Designing a minibinder for a bacterial heme-degrading monooxygenase

How does a small protein cover a surface that is oily in some places and charged in others? This site on a heme-degrading monooxygenase from Bacilli mixes hydrophobic side chains with amides, lysines and arginines. A partner has to shield the oily parts from water while giving any polar group it buries something to pair with.

Target sequence: MIIVTNTIKVEKGAAEHVIRQFTGANGDGHPTKDIAEVEGFLGFELWHSKPEDKDYEEVVVTSKWESEEAQRNWVKSDSFKKAHGRTKDTREQREDRKGIVGNAIARFEVVHVQNPVIVEK

Starting binder, a helical design of 64 residues: SLSLEEVAYQAAFFYLYFGGLTEEQRRQILSFLQRGEEEVRRVLREYFTDEETEEVIREARELQ

Modelled complex:
């Protein structure tokens, strides 16, 4: 089981614009809405960080997969490639990239999980 | 520094979400283009369509 993170560094005040690219105005999860049906997909989360001592923010796009092979198969798939085409009209609008400073992708193997104990009353 | 495959992989994720490349990604791709265009195309085609591959190369060259 692996986690892939994409840490997007944004100018202060620009995070909401970036977050909406992933959640959509109606919560439809565009452009990644089809990922939920992909073999070996285990989950997707969006994290937001606003460090007080910095003049930037971070949005971390995370995905969890059964294996590196499953994630690599998705990235090479026609479904992934077609998702690029589905955003083409929005790609020509410079506003979609406004405030983005850069990104970094990292891969982590999940080596240990501890879940909370649920106490029933 | 990142390998060409890592640069292409990271560019593909960003391109999926935002429909383009950052200035840093364009610089990285441009650096590899100066070493050999055919290899850049071959690696990019793993992640991009043929049309998108040429768009990515064109976008990287706009830094010149």
């Amino acid at each position: 089981m692996i986690i892939v993170t994409n840490t997007i560094k944004v100018e202060k005040g620009a995070a909401e614009h970036v977050i909406r690219q992933f959640t959509g105005a109606n919560g439809d999860g565009h452009p990644t809405k089809d990922i939920a049906e992909v073999e070996g997909f285990l989950g997707f989360e969006l994290w937001h960080s606003k460090p007080e001592d910095k003049d930037y923010e971070e949005v971390v796009v995370t995905s969890k997969w059964e294996s590196e092979e499953a994630q690599r198969n998705w990235v090479k798939s026609d479904s992934f490639k077609k998702a690029h085409g589905r955003t083409k009209d929005t790609r020509e609008q410079r506003e979609d990239r406004k405030g983005i400073v850069g990104n970094a992708i990292a891969r982590f193997e999940v080596v240990h999980v501890q879940n909370p104990v649920i106490v029933e009353k | 520094s990142l390998s060409l495959e890592e640069v292409a992989y990271q560019a593909a994720f960003f391109y999926l979400y935002f429909g383009g490349l950052t200035e840093e990604q364009r610089r990285q791709i441009l650096s590899f283009l100066q070493r050999g265009e055919e290899e850049v195309r071959r690696v990019l085609r793993e992640y991009f369509t043929d049309e998108e591959t040429e768009e990515v190369i064109r976008e990287a060259r706009e830094l010149q």

All structures and binding outcomes here are computed rather than measured, so they may be mistaken. Each round makes substitutions in the binder, starting from the best design so far, and is compared with that design.

Round 1. Is the variant with Tyr47 to Glu, in helix 3, worse at binding than the starting design? Prediction: Yes, worse. The tyrosine rests against target Val75, whereas the variant cannot be placed reliably on the target. A carboxylate is probably a poor replacement for a ring beside valine. Tyr47 stays.

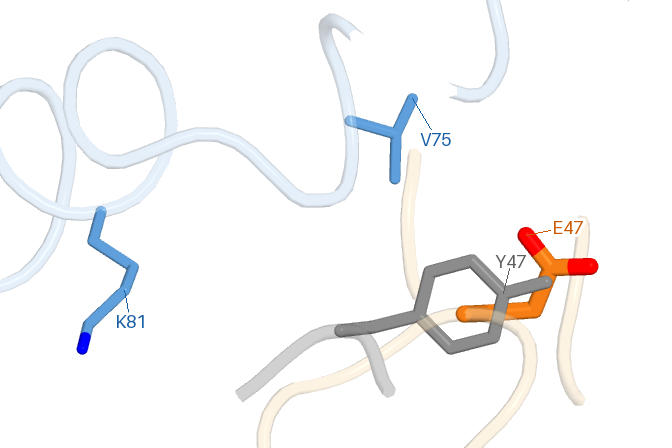
Tyr47 to Glu, with the old side chain in gray, the new one in orange, and target Val75 and Lys81 in blue. These views use one predicted model apiece and draw its polar contacts as dashes; some don't hold up in repeat predictions, and the text doesn't count them.

Round 2. Does the binder gain or lose affinity with Glu6 to Tyr, Ala12 to His and Tyr17 to Leu, all in helix 1? Prediction: It loses affinity. Originally, Glu6 pairs with target Arg107, Ala12 touches target Phe80 and His84, and Tyr17 covers target Phe22, Pro31 and Val61. No dependable complex emerges afterward. Crowding at position 12 or a lost contact could be responsible, but the effects cannot be separated. All three substitutions are dropped.

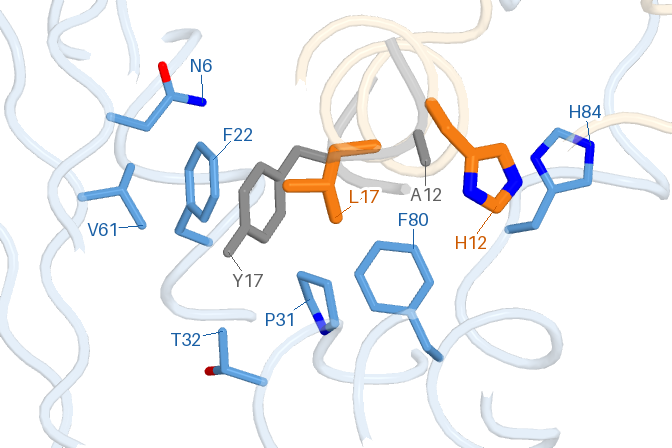
Tyr17 to Leu and Ala12 to His, with target Phe22, Pro31, Val61, Phe80 and His84.

Round 3. Is a variant with Tyr9 to Phe and Phe18 to Met, in helix 1, likely to gain or lose affinity? Prediction: Likely to lose it. Tyr9 hydrogen-bonds to target Gln71, and Phe18 nestles among target Ile8, Val18, Gln21, Arg97 and Ile100. The variant's placement is uncertain. Either losing the hydroxyl or trading a flat ring for a flexible chain might explain the result. Neither substitution is kept.

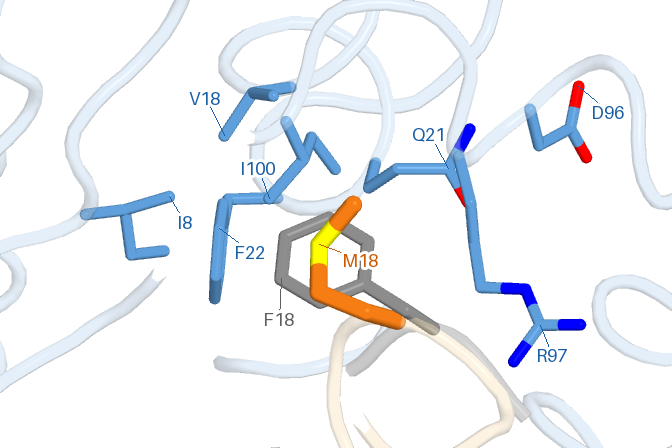
Phe18 to Met among target Ile8, Val18, Gln21, Arg97 and Ile100.

Round 4. Could Phe14 to His, in helix 1, weaken the interaction? Prediction: Unlikely; it should stay similar. Phenylalanine lies against target Ile100 and Asn103, while histidine hydrogen-bonds to that asparagine, and neighboring contacts rearrange. The polar bond may roughly repay the lost packing. With no predicted gain, Phe14 remains.

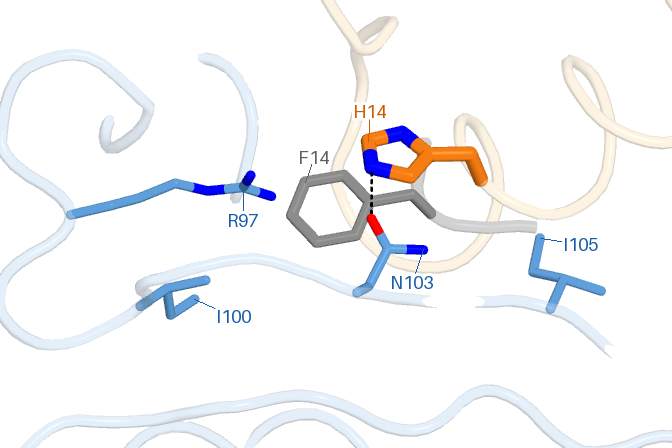
Phe14 to His beside target Ile100 and Asn103.

Round 5. Does binding improve on the best design so far with Glu6 to Asp, Gly20 to Ala and Glu51 to Ile? Prediction: No, it declines. Glu6 forms a salt bridge with target Arg107, Gly20 in the loop after helix 1 grazes target Arg97, and Glu51 in helix 4 has no lasting partner. The variant finds no convincing fit. A shorter acid or a less pliable loop might hurt, but neither is tested alone. The starting design stands.

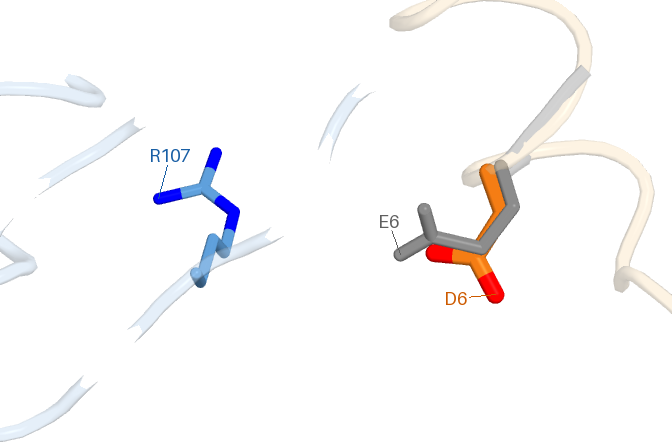
Glu6 to Asp near target Arg107.

Round 6. Would Gln10 to Asn, in helix 1, make the binder better? Prediction: Probably, yes. Both amides touch target Ile105, but asparagine adds a hydrogen bond to target Asn103. Being one carbon shorter seems to position it better against this strand. Binder Phe13 also exchanges target Trp74 for Asn6, Phe22 and Val61, while binder Glu6 loses its salt bridge. Asn10 is carried forward.

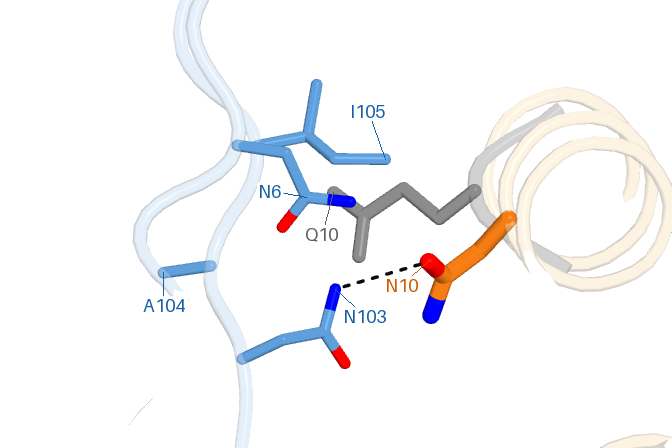
Gln10 to Asn beside target Asn6, Asn103 and Ile105.

Round 7. Is the variant with Tyr9 to Phe and Asn10 to Gln worse at binding than the best design so far? Prediction: Yes, worse. These helix 1 residues hydrogen-bond to target Gln71 and Asn103 respectively, and their replacements yield no trustworthy arrangement. Undoing round 6 probably contributes, leaving the value of the tyrosine hydroxyl unresolved. Both substitutions are discarded.

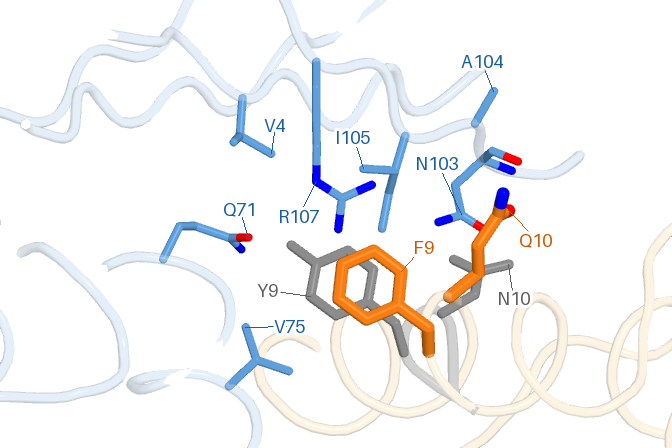
Tyr9 to Phe and Asn10 to Gln, with target Gln71, Val75, Asn103 and Ile105.

Round 8. Is affinity gained or lost with Phe13 to Ile in helix 1 and Glu46 to Lys in helix 3? Prediction: It is lost, by a wide margin. Phe13 presses against target Asn6, Phe22 and Val61, and Glu46 pairs with target Lys76. The new complex is too uncertain to read. Isoleucine may underfill the ring's space, and the two lysines may repel. Neither substitution survives.

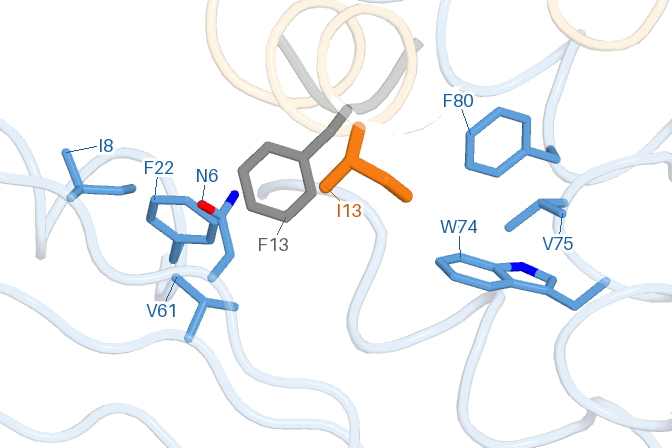
Phe13 to Ile among target Asn6, Ile8, Phe22 and Val61.

Round 9. Is Leu16 to Ala, in helix 1, likely to raise or lower affinity? Prediction: Likely to lower it. Leucine reaches target Trp74, Phe80 and Ala83, whereas alanine touches target Phe80 and His84. Binder Asn10 also loses its hydrogen bond. A lone methyl presumably buries too little of this aromatic patch, and Leu16 is retained.

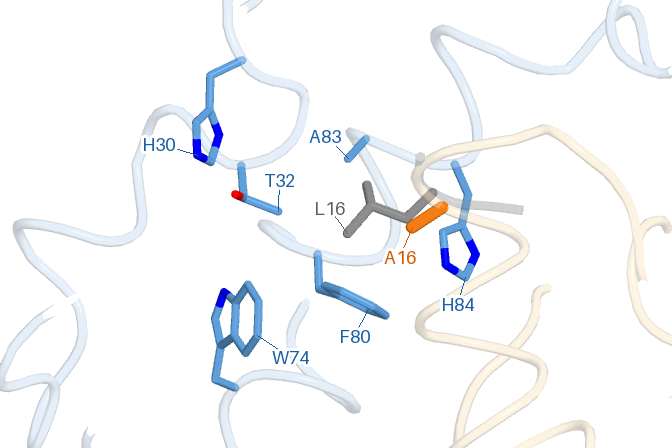
Leu16 to Ala with target Trp74, Phe80, Ala83 and His84.

Round 10. Could Tyr17 to Lys in helix 1, with Glu52 to Gln in helix 4, weaken the interaction? Prediction: Yes, it likely does. Lysine keeps tyrosine's contact with target Phe22 and bonds to the backbone of target Gln21, but gives up target His30 and Pro31. Position 52 loses its hydrogen bond to target His84, and the binder shifts. The missing ring is a plausible but unproven cause. The pair is set aside.

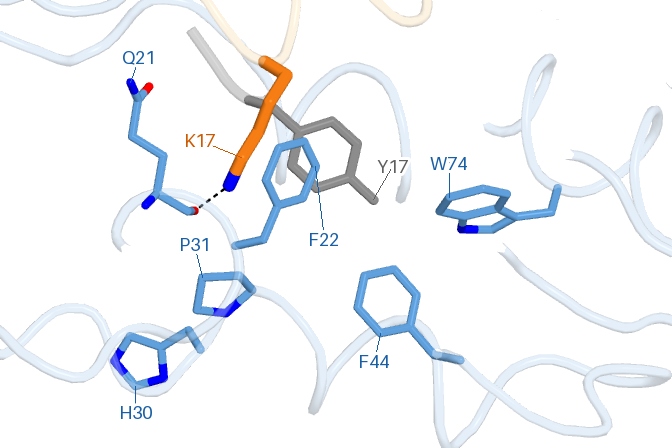
Tyr17 to Lys near target Gln21, Phe22, His30 and Pro31.

Round 11. Compared with the best design so far, does binding improve with Leu21 to Pro and Thr22 to Tyr, in the loop after helix 1? Prediction: Yes, it improves. Position 21 keeps its backbone hydrogen bond to target Arg97. Where threonine only brushes that arginine, tyrosine lies over target Ile100 and Gly102 and hydrogen-bonds to the backbone and side chain of target Asn103. Proline may steady the loop while the ring covers the strand, though their shares are unknown. Both are adopted.

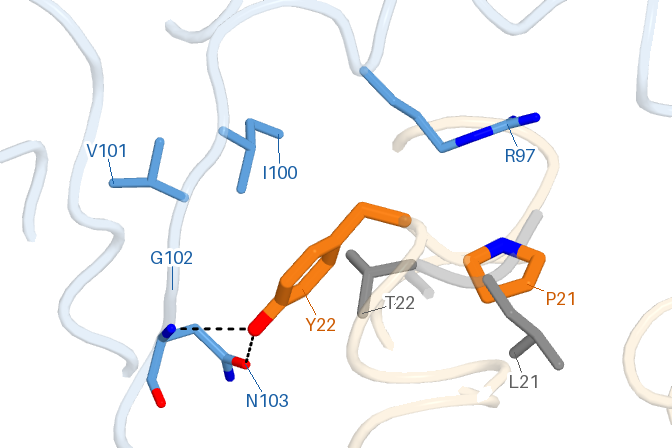
Thr22 to Tyr and Leu21 to Pro, with target Arg97, Ile100, Gly102 and Asn103.

Round 12. Would Phe32 to Tyr, Phe48 to Gln and Glu52 to Gln make the binder better? Prediction: Probably, yes. Position 32, in helix 2, has no steady target contact either way. Loop position 48 gives up packing against target His84 and merely skims target Lys81. Position 52, by now only loosely engaged, gains hydrogen bonds to target His84 and the backbone of target Lys81. An amide can donate to a backbone carbonyl, as a carboxylate cannot. Yet Gln52 also appears in round 10, so the credit stays with the trio, which is kept.

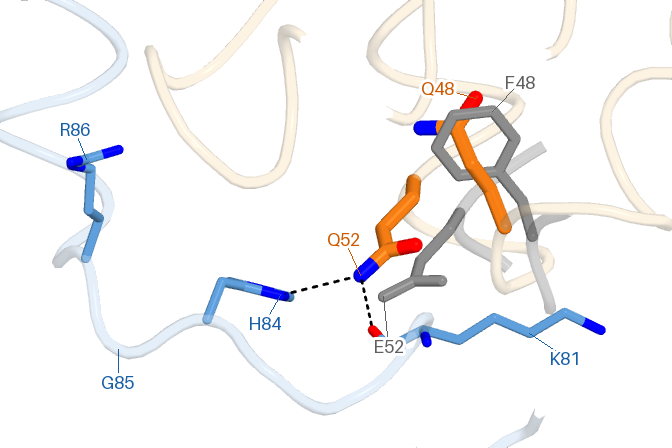
Glu52 to Gln and Phe48 to Gln near target Lys81 and His84.

Round 13. Is the variant with Gln25 to Asn in helix 2 and Thr53 to Val in helix 4 worse at binding than the best design so far? Prediction: No, it is better. Position 25 loses its hydrogen bond to target Asn103, position 53 has no regular partner before or after, and binder Tyr9 loses its bond to target Gln71. The contacts do not explain this gain. Both substitutions go forward.

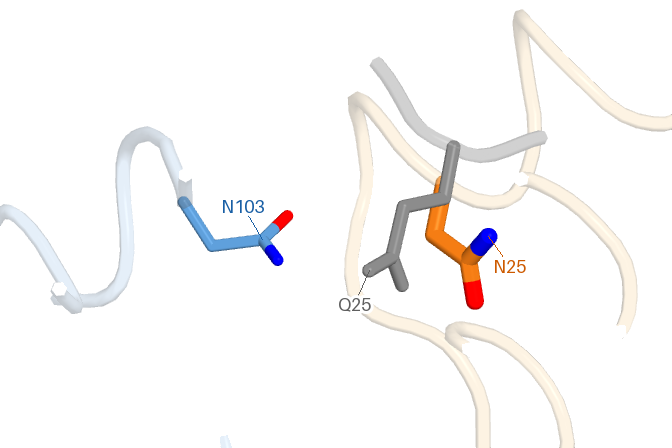
Gln25 to Asn with target Asn103.

Round 14. Does the variant with Pro21 to Asp, in the loop after helix 1, gain or lose affinity? Prediction: It loses a great deal. The backbone bond to target Arg97 persists, although binder Tyr17 loses one to target Arg86. Proline's ring restricts backbone rotation, so the loss may reflect a floppier loop. Pro21 stays.

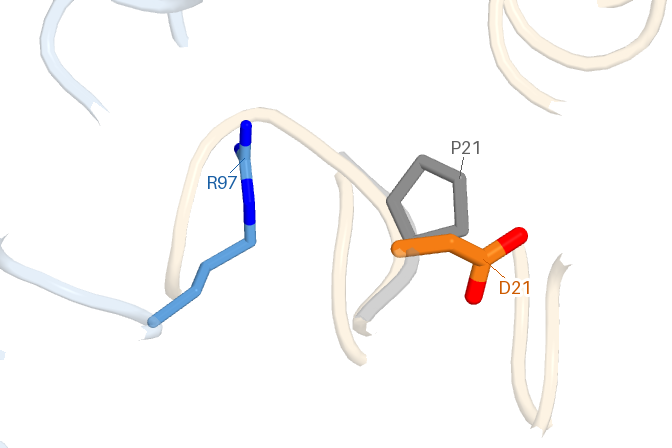
Pro21 to Asp beside target Arg97.

Round 15. Are Gly19 to Ala, just after helix 1, and Glu51 to Val, in helix 4, likely to add or cost affinity? Prediction: Likely to cost a lot. Glycine's backbone hydrogen bond to target Arg97 fades to a glancing contact, and position 51 loses its faint touch on target Lys88. The turn may need angles that only glycine adopts easily, though valine could also contribute. Both are rejected.

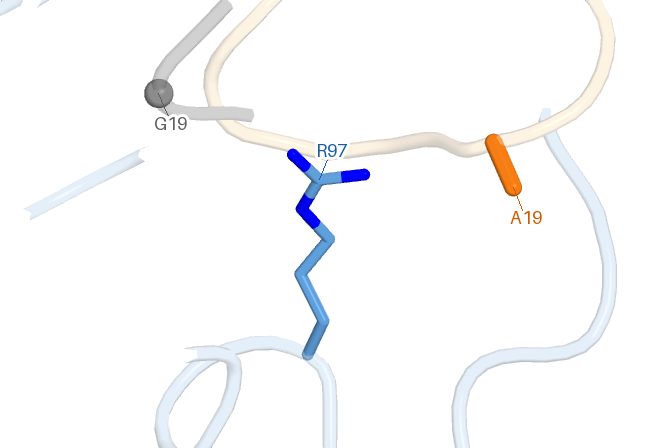
Gly19 to Ala near target Arg97, with the old binder overlaid on the new pose.

Round 16. Could Pro21 to Ile, in the same loop, weaken the interaction? Prediction: Yes, probably severely. The backbone bond to target Arg97 again survives, while binder Glu59 loses a salt bridge to target Arg94. Since both acidic and oily replacements fare poorly, proline's shape seems to matter more than polarity. Proline is retained.

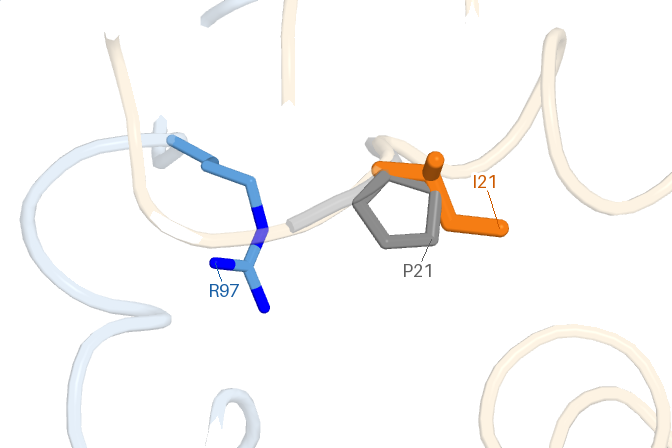
Pro21 to Ile beside target Arg97.

Round 17. Does binding improve on the best design so far with Phe18 to Arg, ending helix 1, and Tyr22 to Leu, in the following loop? Prediction: No, it declines sharply. Arginine keeps none of phenylalanine's contacts, which include target Ile8, Val18 and Phe22. Leucine loses tyrosine's bonds to target Asn103 and scarcely reaches target Arg86 as the binder moves. A charge probably suits the oily pocket badly, and leucine has no hydroxyl to offer, but the blame cannot be divided. Neither is kept.

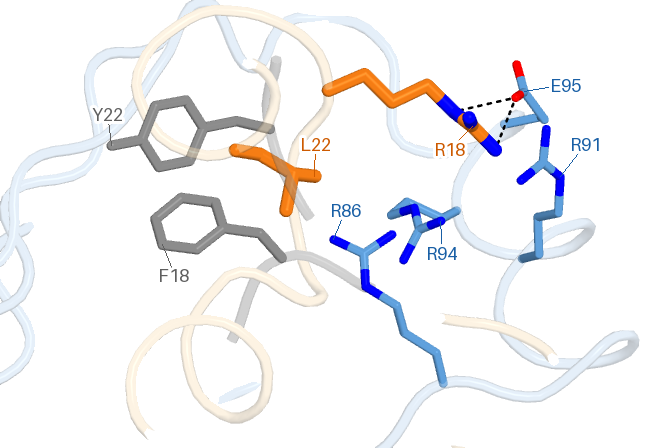
Phe18 to Arg and Tyr22 to Leu with target Arg86, Arg91, Arg94 and Glu95, the old binder overlaid on the new pose.

The best design overall comes from round 13 and is predicted to bind far better than the start, with a confidently modelled interface. Its new residues are Asn10, Pro21, Tyr22, Asn25, Tyr32, Gln48, Gln52 and Val53.

Final sequence: SLSLEEVAYNAAFFYLYFGGPYEENRRQILSYLQRGEEEVRRVLREYQTDEQVEEVIREARELQ

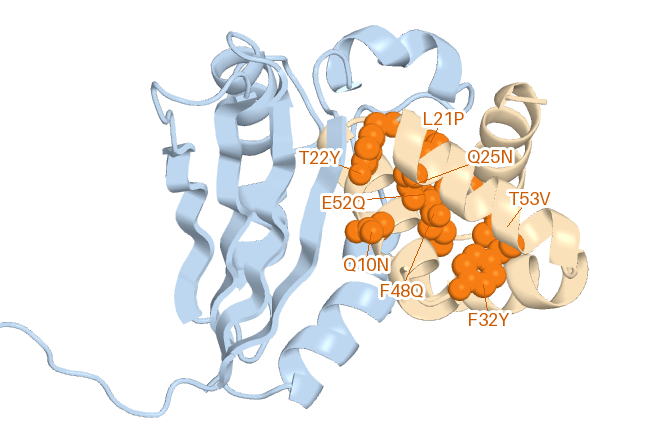
The final complex, with the target pale blue, the binder pale orange, and side chains that differ from the start as orange spheres.

What does this target want? The predictions favor a first helix with large hydrophobic side chains: Phe13, Leu16, Tyr17 and Phe18. Of these, only Leu16 is tested alone. Against target Asn103, they favor the short amide of binder Asn10 and tolerate either phenylalanine or histidine at position 14. In the following loop, they favor Gly19 and Pro21, whose backbones meet target Arg97, along with Tyr22 to cover the strand.

Around this core, the preferred design places Tyr9 and Tyr47 against target Val75, Gln52 against the backbone of target Lys81, and Glu46, Glu59 and Glu62 opposite the target's positive charges. The predictions argue against replacing interface rings with charged side chains, shrinking Leu16, or giving up the loop's glycines and proline.